# Tuning a minibinder against histone H2A

The target was histone H2A from Tribonema minus, a member of the protein family that packages DNA into nucleosomes. The binding site was a largely helical surface, with nonpolar patches bordered by charged side chains and loops.

Target sequence: MVAVKRAAKAKKDGGKRKKAAPRTFVSNISDVCKTLHSSKVSLGSRAKRTLDSMALQVIDEVCTAAEEARKLSKRQTVSDGEVVAGVKCYLPGELLKHAIAEGTKAVVKYGATEKGSRTTRAGLSMSVSHTENRMRQRVASRVRVGDKAAVFLAAVVEYVVAEVVETAGSLVLARAATSKSKTKSARPRVKVADLMLAIEGDKTAHAFVTGKAKVDAKHGGDAELHELFGGAVYMKSM

The starting binder had 80 residues and three helices: MSDDDDDDDDDRIEEDARRLREIVRQLDPEEAARAGRKLLEHFEKNDDDDDDDGDDPLRLQLVASLFLRFFLSRKKEDER

Co-folded model of the target and the binder:
Amino acid sequence: MVAVKRAAKAKKDGGKRKKAAPRTFVSNISDVCKTLHSSKVSLGSRAKRTLDSMALQVIDEVCTAAEEARKLSKRQTVSDGEVVAGVKCYLPGELLKHAIAEGTKAVVKYGATEKGSRTTRAGLSMSVSHTENRMRQRVASRVRVGDKAAVFLAAVVEYVVAEVVETAGSLVLARAATSKSKTKSARPRVKVADLMLAIEGDKTAHAFVTGKAKVDAKHGGDAELHELFGGAVYMKSM
Amino acid sequence: MSDDDDDDDDDRIEEDARRLREIVRQLDPEEAARAGRKLLEHFEKNDDDDDDDGDDPLRLQLVASLFLRFFLSRKKEDER
């Protein structure tokens, strides 16, 4: 009797597989922008990555508070109840009220729908699975993340992103509509500076207009950032 | 393995980002506005916003932290 061994030790696709790039919300955020502004405005690459970082930070802050609520109730799962507690700790006033409403609506839709991805069932653009994966990184290793918890938080994150994108896109569209000095470019594009203006509102828009005297572009202006944040911000400039 | 070097860099960036978020949390709104505008000067030197080869991930996270600081502060004032 002859034993035939099939050993496939060598990789046959000639290239080495690199570690996969981390998943992001960038494409989801692009979809939010397209829906909000009927594809009349796009997001710049840095603006999308900034919004992705904002989304991750919202998840992190909410999860920190939700994990504390879980510990106090001695549960092994972060449920939508713990996430609600975390959102209440993080978001203020009317933003909180609307965020809770959006999270609740998404969970109800999710439960009433049986077909499709969790994101589609909940009526969301922001990936529920990516939200869930980030939440798992923020809770203790043996703690479970509830199915509805991830849906609720994804809806809250989408609401926060949508608020910023709606305002920034409207600002950019209004600016384009009043300008005659356009290039042949088809769609105006939201840049990081436009996100800043949208978030700061009329108070900081006034300071921005008058801030020429306070924002000195000489080397001394960088000293404040270096003192506050160290060299990490300017390492490549040096 | 050489893949461990990549994991060490990611852990260091995440820890530095956490420390920067704590610093931003301590800033009052005017300090955060000044810091945010200075950081934007580095992005606006590249007007296209298309080339992200040179972007420092810590700078993007810091800008995002400052934006959230403003956003939440502004929404708290709207509570009135």
């Amino acid at each position: 009797m002859v034993a035939v061994k099939r050993a496939a030790k060598a990789k046959k696709d000639g290239g080495k597989r690199k570690k996969a790039a981390p998943r992001t919300f960038v494409s989801n955020i692009s979809d939010v922008c397209k829906t909000l502004h009927s594809s009349k405005v796009s997001l710049g690459s840095r603006a999308k990555r900034t919004l992705d970082s904002m989304a991750l930070q919202v998840i992190d802050e909410v999860c920190t508070a939700a994990e504390e609520a879980r510990k106090l109730s001695k549960r092994q799962t972060v449920s939508d109840g713990e996430v609600v507690a975390g959102v209440k700790c993080y978001l203020p006033g009317e933003l909180l009220k609307h965020a809770i409403a959006e999270g609740t609506k998404a969970v109800v839709k999710y439960g009433a729908t049986e077909k499709g991805s969790r994101t589609t069932r909940a009526g969301l653009s922001m990936s529920v699975s990516h939200t869930e994966n980030r939440m798992r990184q923020r809770v203790a290793s043996r703690v479970r993340v509830g199915d509805k918890a991830a849906v609720f938080l994804a809806a809250v994150v989408e609401y926060v992103v949508a608020e910023v994108v709606e305002t920034a896109g409207s600002l950019v569209l209004a600016r384009a509509a009043t300008s005659k000095s356009k290039t042949k470019s088809a769609r105006p594009r939201v840049k990081v500076a436009d996100l800043m203006l949208a978030i700061e509102g009329d108070k900081t828009a006034h300071a921005f207009v008058t801030g020429k005297a306070k924002v000195d572009a000489k080397h001394g202006g960088d000293a404040e950032l270096h003192e506050l944040f160290g060299g990490a911000v300017y390492m490549k400039s040096m | 393995m050489s893949d461990d070097d990549d994991d060490d860099d990611d852990d260091r960036i995440e820890e530095d980002a956490r420390r920067l978020r704590e610093i931003v949390r301590q800033l009052d709104p005017e300090e955060a506005a000044r810091a945010g505008r200075k950081l934007l000067e580095h992005f606006e030197k590249n007007d296209d916003d298309d080339d992200d080869d040179g972007d420092d991930p810590l700078r993007l996270q810091l800008v995002a932290s400052l934006f959230l600081r403003f956003f939440l502060s502004r929404k708290k004032e709207d509570e009135r």

All structures and effects described here came from computation, not from experiment. Each step modified the parent, meaning the best design up to that point.

## 1. F71->V/E77->I

Binder F71, on helix 3, lay against target L95, V164 and I199, while loop residue E77 had no steady partner. The variant's predicted interaction lost strength against the parent, which was kept. No reliable pose emerged. Valine may have been too short for this nonpolar patch, though E77->I could also have been responsible.

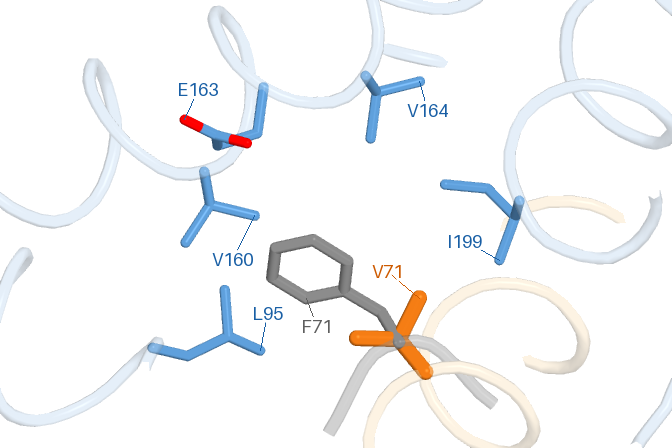
F71->V near target L95, V164 and I199, with the old side chain gray, the new one orange and target residues blue. These views use one predicted model apiece and draw its polar contacts as dashes; a bond that most other predictions lack is treated as absent in the text.

## 2. A35->G

Binder A35, on helix 2, rested on target F229. The prediction was that this variant may well bind as tightly as the parent, so it was not adopted. Glycine only grazed target L228 and F229, the pose shifted, and binder I23 and V24 left F229. New packing of binder V63 against target T50 perhaps compensated.

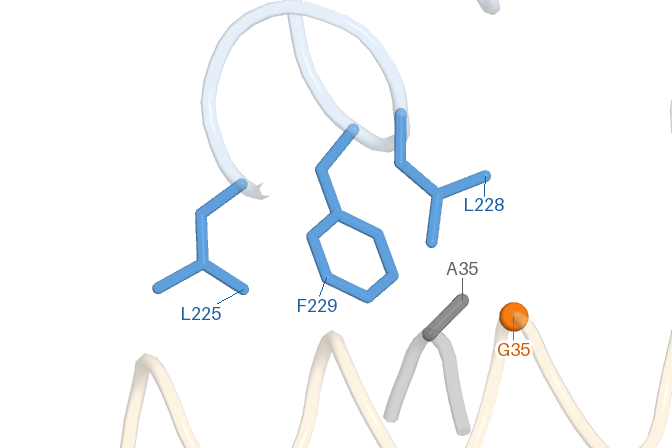
A35->G near target L225, L228 and F229.

## 3. K38->R/S65->L

On binder helix 2, K38 touched target G221 and L225, hydrogen-bonded to the G221 backbone and formed a salt bridge with E224. On helix 3, S65 hydrogen-bonded to target Q57. The binder with both substitutions was predicted to underperform the parent and was dropped. Its placement was uncertain. Leucine cannot make serine's side-chain hydrogen bond, but the bulkier arginine could equally have been at fault.

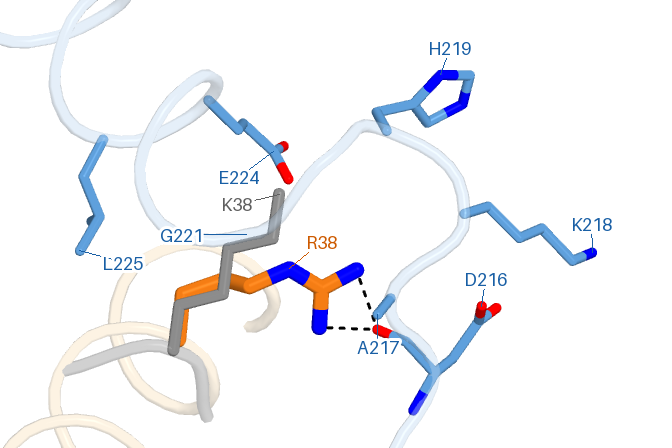
K38->R near target G221, E224 and L225.

## 4. R18->Q/F67->I

Binder R18, on helix 1, sat near the like-charged target R138. On helix 3, F67 spanned target T50, M54, V192, L195, M196 and I199. With both substitutions the complex was expected to be more stable, and the variant became the parent. Q18 had no steady partner, while I67 retained target L195, M196 and I199. Reduced repulsion, an easier nonpolar fit or both may have helped.

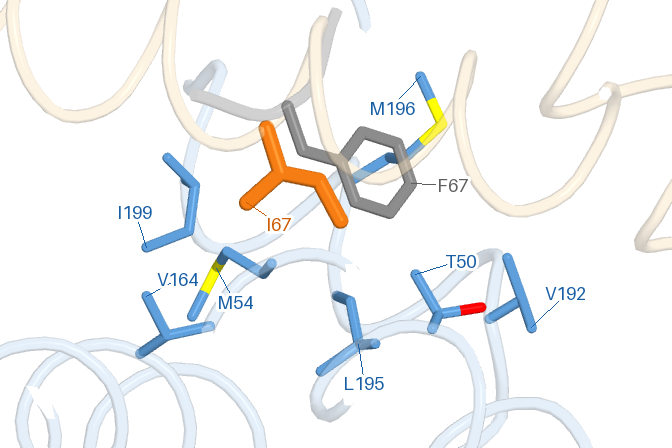
F67->I near target M54, L195, M196 and I199.

## 5. D7->A/R59->G

Neither binder D7, on helix 1, nor R59, on helix 3, steadily engaged the target in this parent. Computed affinity matched the parent's, and the pair was left out. The replacements made no lasting contacts either, suggesting that these positions contributed little.

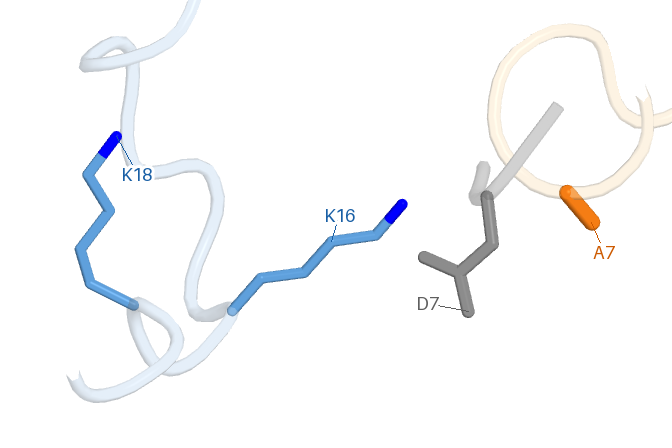
D7->A near target K16 and K18.

## 6. R12->L/E79->K

Binder R12, on helix 1, had no regular partner, whereas E79, in the tail, hydrogen-bonded to the backbone of target G93 and E94. The variant kept its predicted affinity, and the parent stayed. Neither new residue held on to the target, so the lost tail bonds were probably worth little.

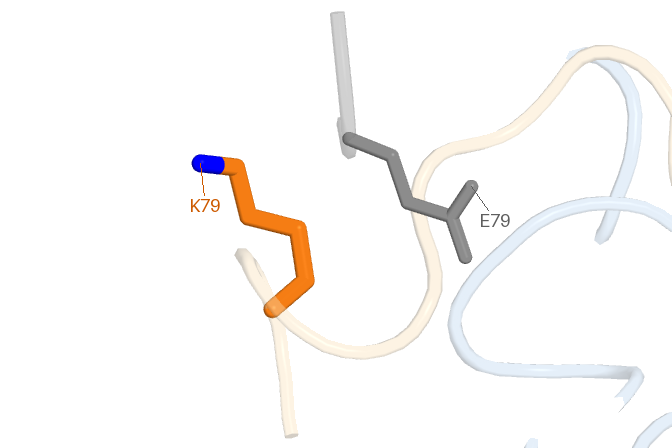
E79->K with the old binder laid onto the new pose and no target residue close enough to draw.

## 7. F71->L

Binder F71 now contacted target L95, V160, E163, V164 and I199. The modelled interaction gained strength over the parent, and the substitution was carried forward. L71 retained target L95 and I199, and binder V63 reached target V192. Leucine plausibly fitted more comfortably than the aromatic ring while offering reach that valine lacked.

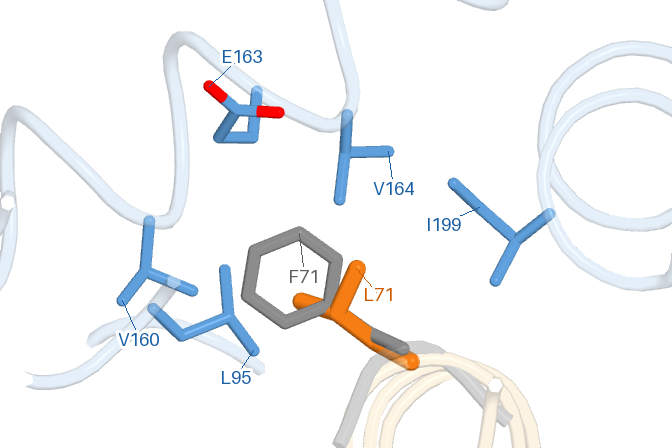
F71->L near target L95, V164 and I199.

## 8. A33->R

Binder A33, on helix 2, made no consistent contact. Taken alone, A33->R was predicted to bind about as tightly as the parent and was set aside. The arginine only brushed target E200, apparently too loosely for a useful salt bridge.

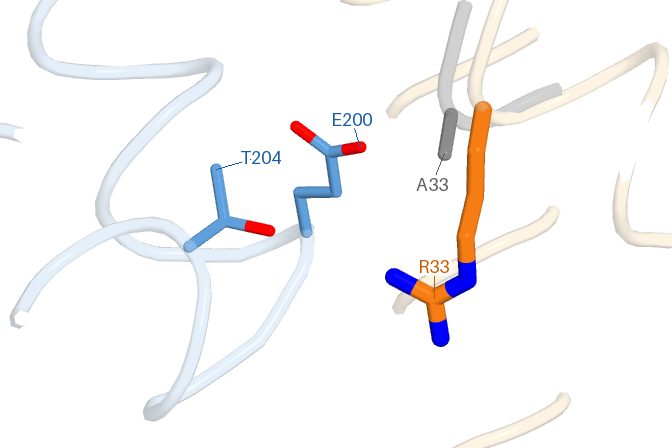
A33->R near target E200 and T204.

## 9. L27->E/R37->I

Binder L27, in the loop after helix 1, leaned on target F229, and R37, on helix 2, skimmed target F208. The variant was predicted to underperform the parent by a wide margin and was discarded. It could not be placed with confidence. Putting a carboxylate against an aromatic patch seemed a likely cost, although neither substitution was tested alone.

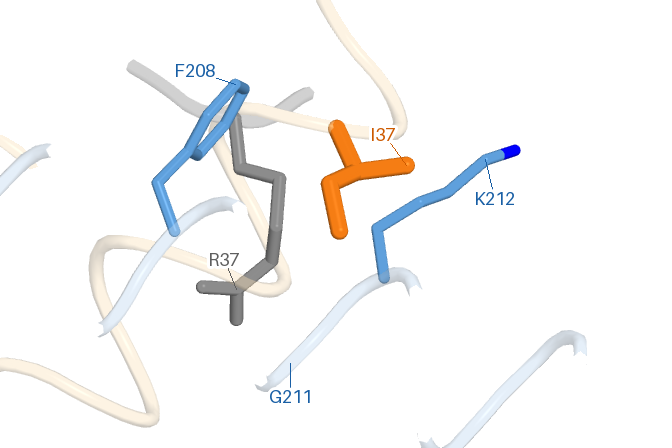
R37->I near target F208, G211 and K212.

## 10. G36->F

Binder G36, on helix 2, scarcely reached target M196. With phenylalanine there, the complex was predicted to be more stable, making this the new parent. F36 packed against target M196 and E200, and binder A33 gained target F208. The ring probably filled space that glycine had left empty, and replacing glycine may also have steadied the helix.

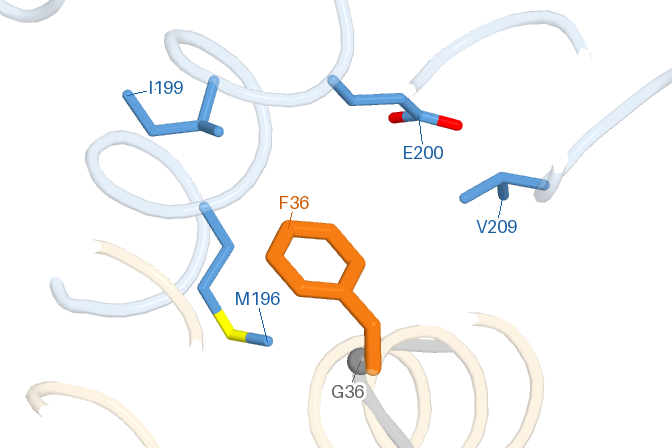
G36->F near target M196, I199 and E200.

## 11. D49->E/Q61->A

D49, in the binder's acidic loop, formed a salt bridge with target R189. On helix 3, the Q61 backbone hydrogen-bonded to target Q57. Computed affinity increased relative to the parent, and both substitutions were kept. E49 lay along target R189 and K191, pairing its charge with K191, while binder A61 preserved the backbone bond. Glutamate's extra reach may have helped, but its effect could not be separated from alanine's.

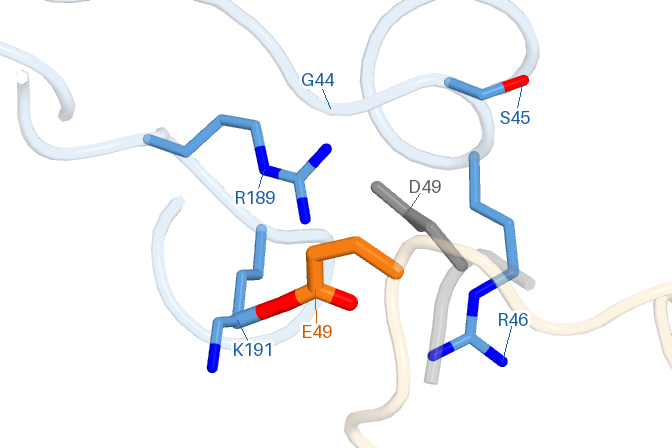
D49->E near target R189 and K191.

## 12. K75->Y

Binder K75, just beyond helix 3, had no steady partner in this parent. Predicted affinity held level, so the parent remained. Tyrosine settled against target P92, E94 and L95, but binder helix 2 lost contacts with target F208, K212 and D216, possibly cancelling the gain.

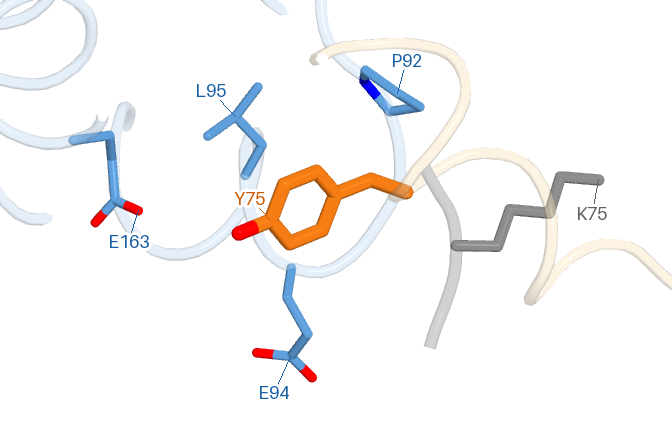
K75->Y near target P92, E94 and L95.

## 13. L40->Y

Binder L40, on helix 2, covered target A193, M196 and L197. The modelled interaction kept the parent's strength, and leucine stayed. Tyrosine held the same partners and added target V209, suggesting room for a ring but little reward for one.

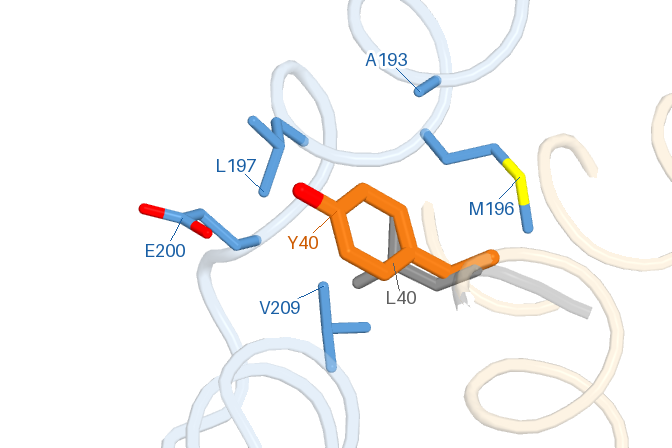
L40->Y near target A193, M196, L197 and V209.

## 14. R21->W/K75->Y

Binder R21, on helix 1, lay against target Q57 and formed salt bridges with D60 and E61, while binder K75 was unengaged. The variant was expected to bind far less tightly than the parent and was rejected. No dependable pose was found. Since K75->Y alone had been neutral, tryptophan was the likelier cause, presumably because it put uncharged bulk beside two target carboxylates.

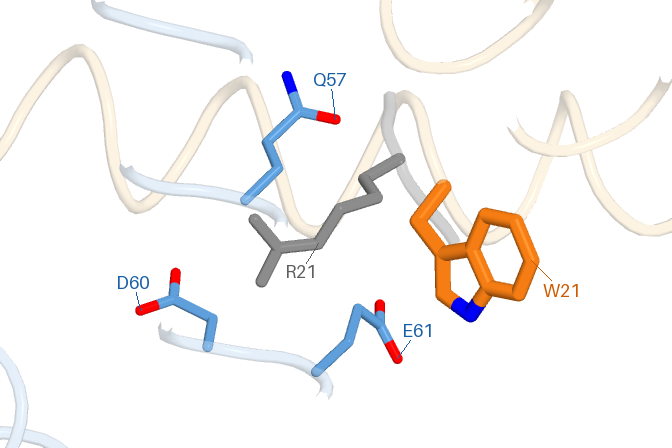
R21->W near target Q57, D60 and E61, with the variant laid onto the earlier design's pose.

## 15. P29->E

Binder P29, early in helix 2, lightly touched target F208. The variant matched the parent in predicted binding and was not retained. Glutamate found no lasting partner, consistent with a peripheral position.

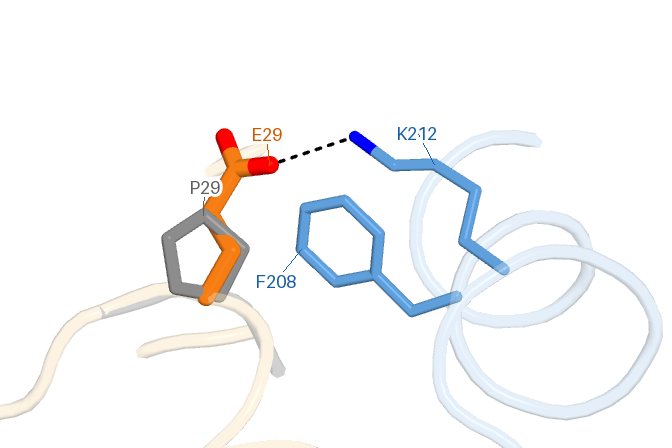
P29->E near target F208 and K212.

## 16. A64->G

Binder A64, on helix 3, sat against target S53 and M54. With glycine, the complex was expected to be as stable as before, and the parent stood. G64 made only glancing contact with target T50 and M54. Adjustments elsewhere, including binder I67 meeting target V164, may have offset the missing methyl group.

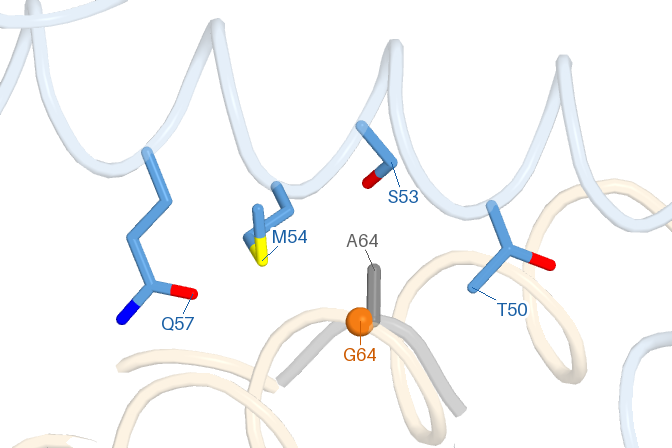
A64->G near target T50, S53 and M54.

## 17. F36->S/D55->I

Binder F36 rested on target M196, and D55, in the acidic loop, formed salt bridges with target R46 and R49. Computed affinity was on a par with the parent's, so neither substitution was adopted. S36 hydrogen-bonded to target E200, I55 lay against target R46, and binder D51 and D52 gained hydrogen bonds to target R46 and S45, respectively. These contacts may have made up for the ring and salt bridges.

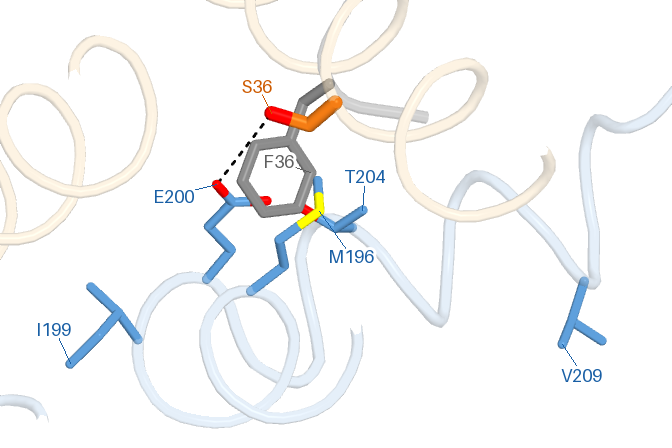
F36->S near target M196 and E200.

## 18. D7->A/K75->Y

Neither binder D7 nor K75 had a persistent contact. The variant kept its predicted affinity without displacing the parent. A7 remained free, while Y75 touched target E94 and L95 and hydrogen-bonded to E163. The contacts did not explain why this brought no gain.

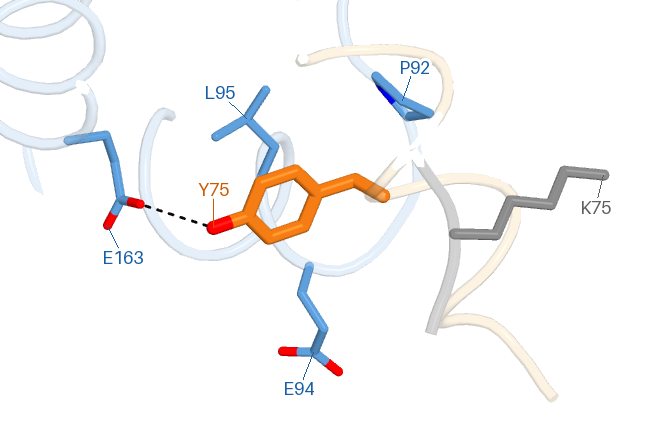
K75->Y near target E94, L95 and E163.

## What this target wants from a binder

The best design came from step 11 and carried R18->Q/G36->F/D49->E/Q61->A/F67->I/F71->L. It was predicted to bind far better than the starting design, with a confidently modelled interface.

Final sequence: MSDDDDDDDDDRIEEDAQRLREIVRQLDPEEAARAFRKLLEHFEKNDDEDDDDGDDPLRLALVASLILRFLLSRKKEDER

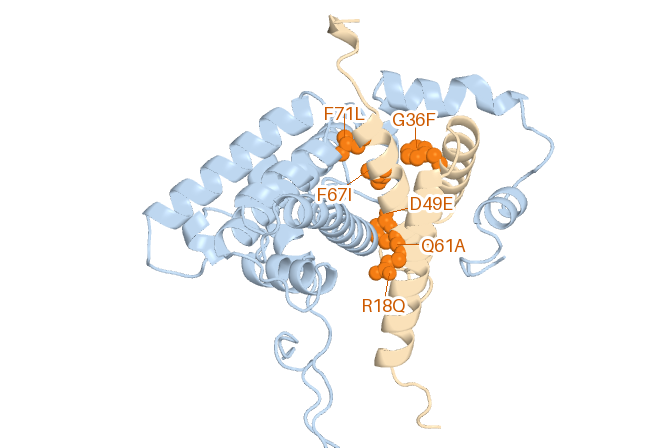
The final complex, with the target pale blue, the binder pale orange and side chains that differ from the start as orange spheres.

The predictions favored medium-sized aliphatic side chains on binder helix 3: leucine at 71 against target L95 and I199 and, less certainly, isoleucine at 67 against target L195 and I199. On helix 2, they preferred phenylalanine to glycine at 36, beside target M196, although serine served in one paired substitution. Position 40 accepted leucine or tyrosine. Nonpolar binder L20, I23, V24 and L27 covered target F229.

Around this core, the favored design matched charges, with binder R21 facing target D60 and E61 and an acidic loop including E49 facing target R189 and K191. The predictions argued most clearly against tryptophan at binder position 21, and also against the pairs L27->E/R37->I, K38->R/S65->L and F71->V/E77->I. Extra contacts from binder positions 33 and 75 brought no predicted benefit.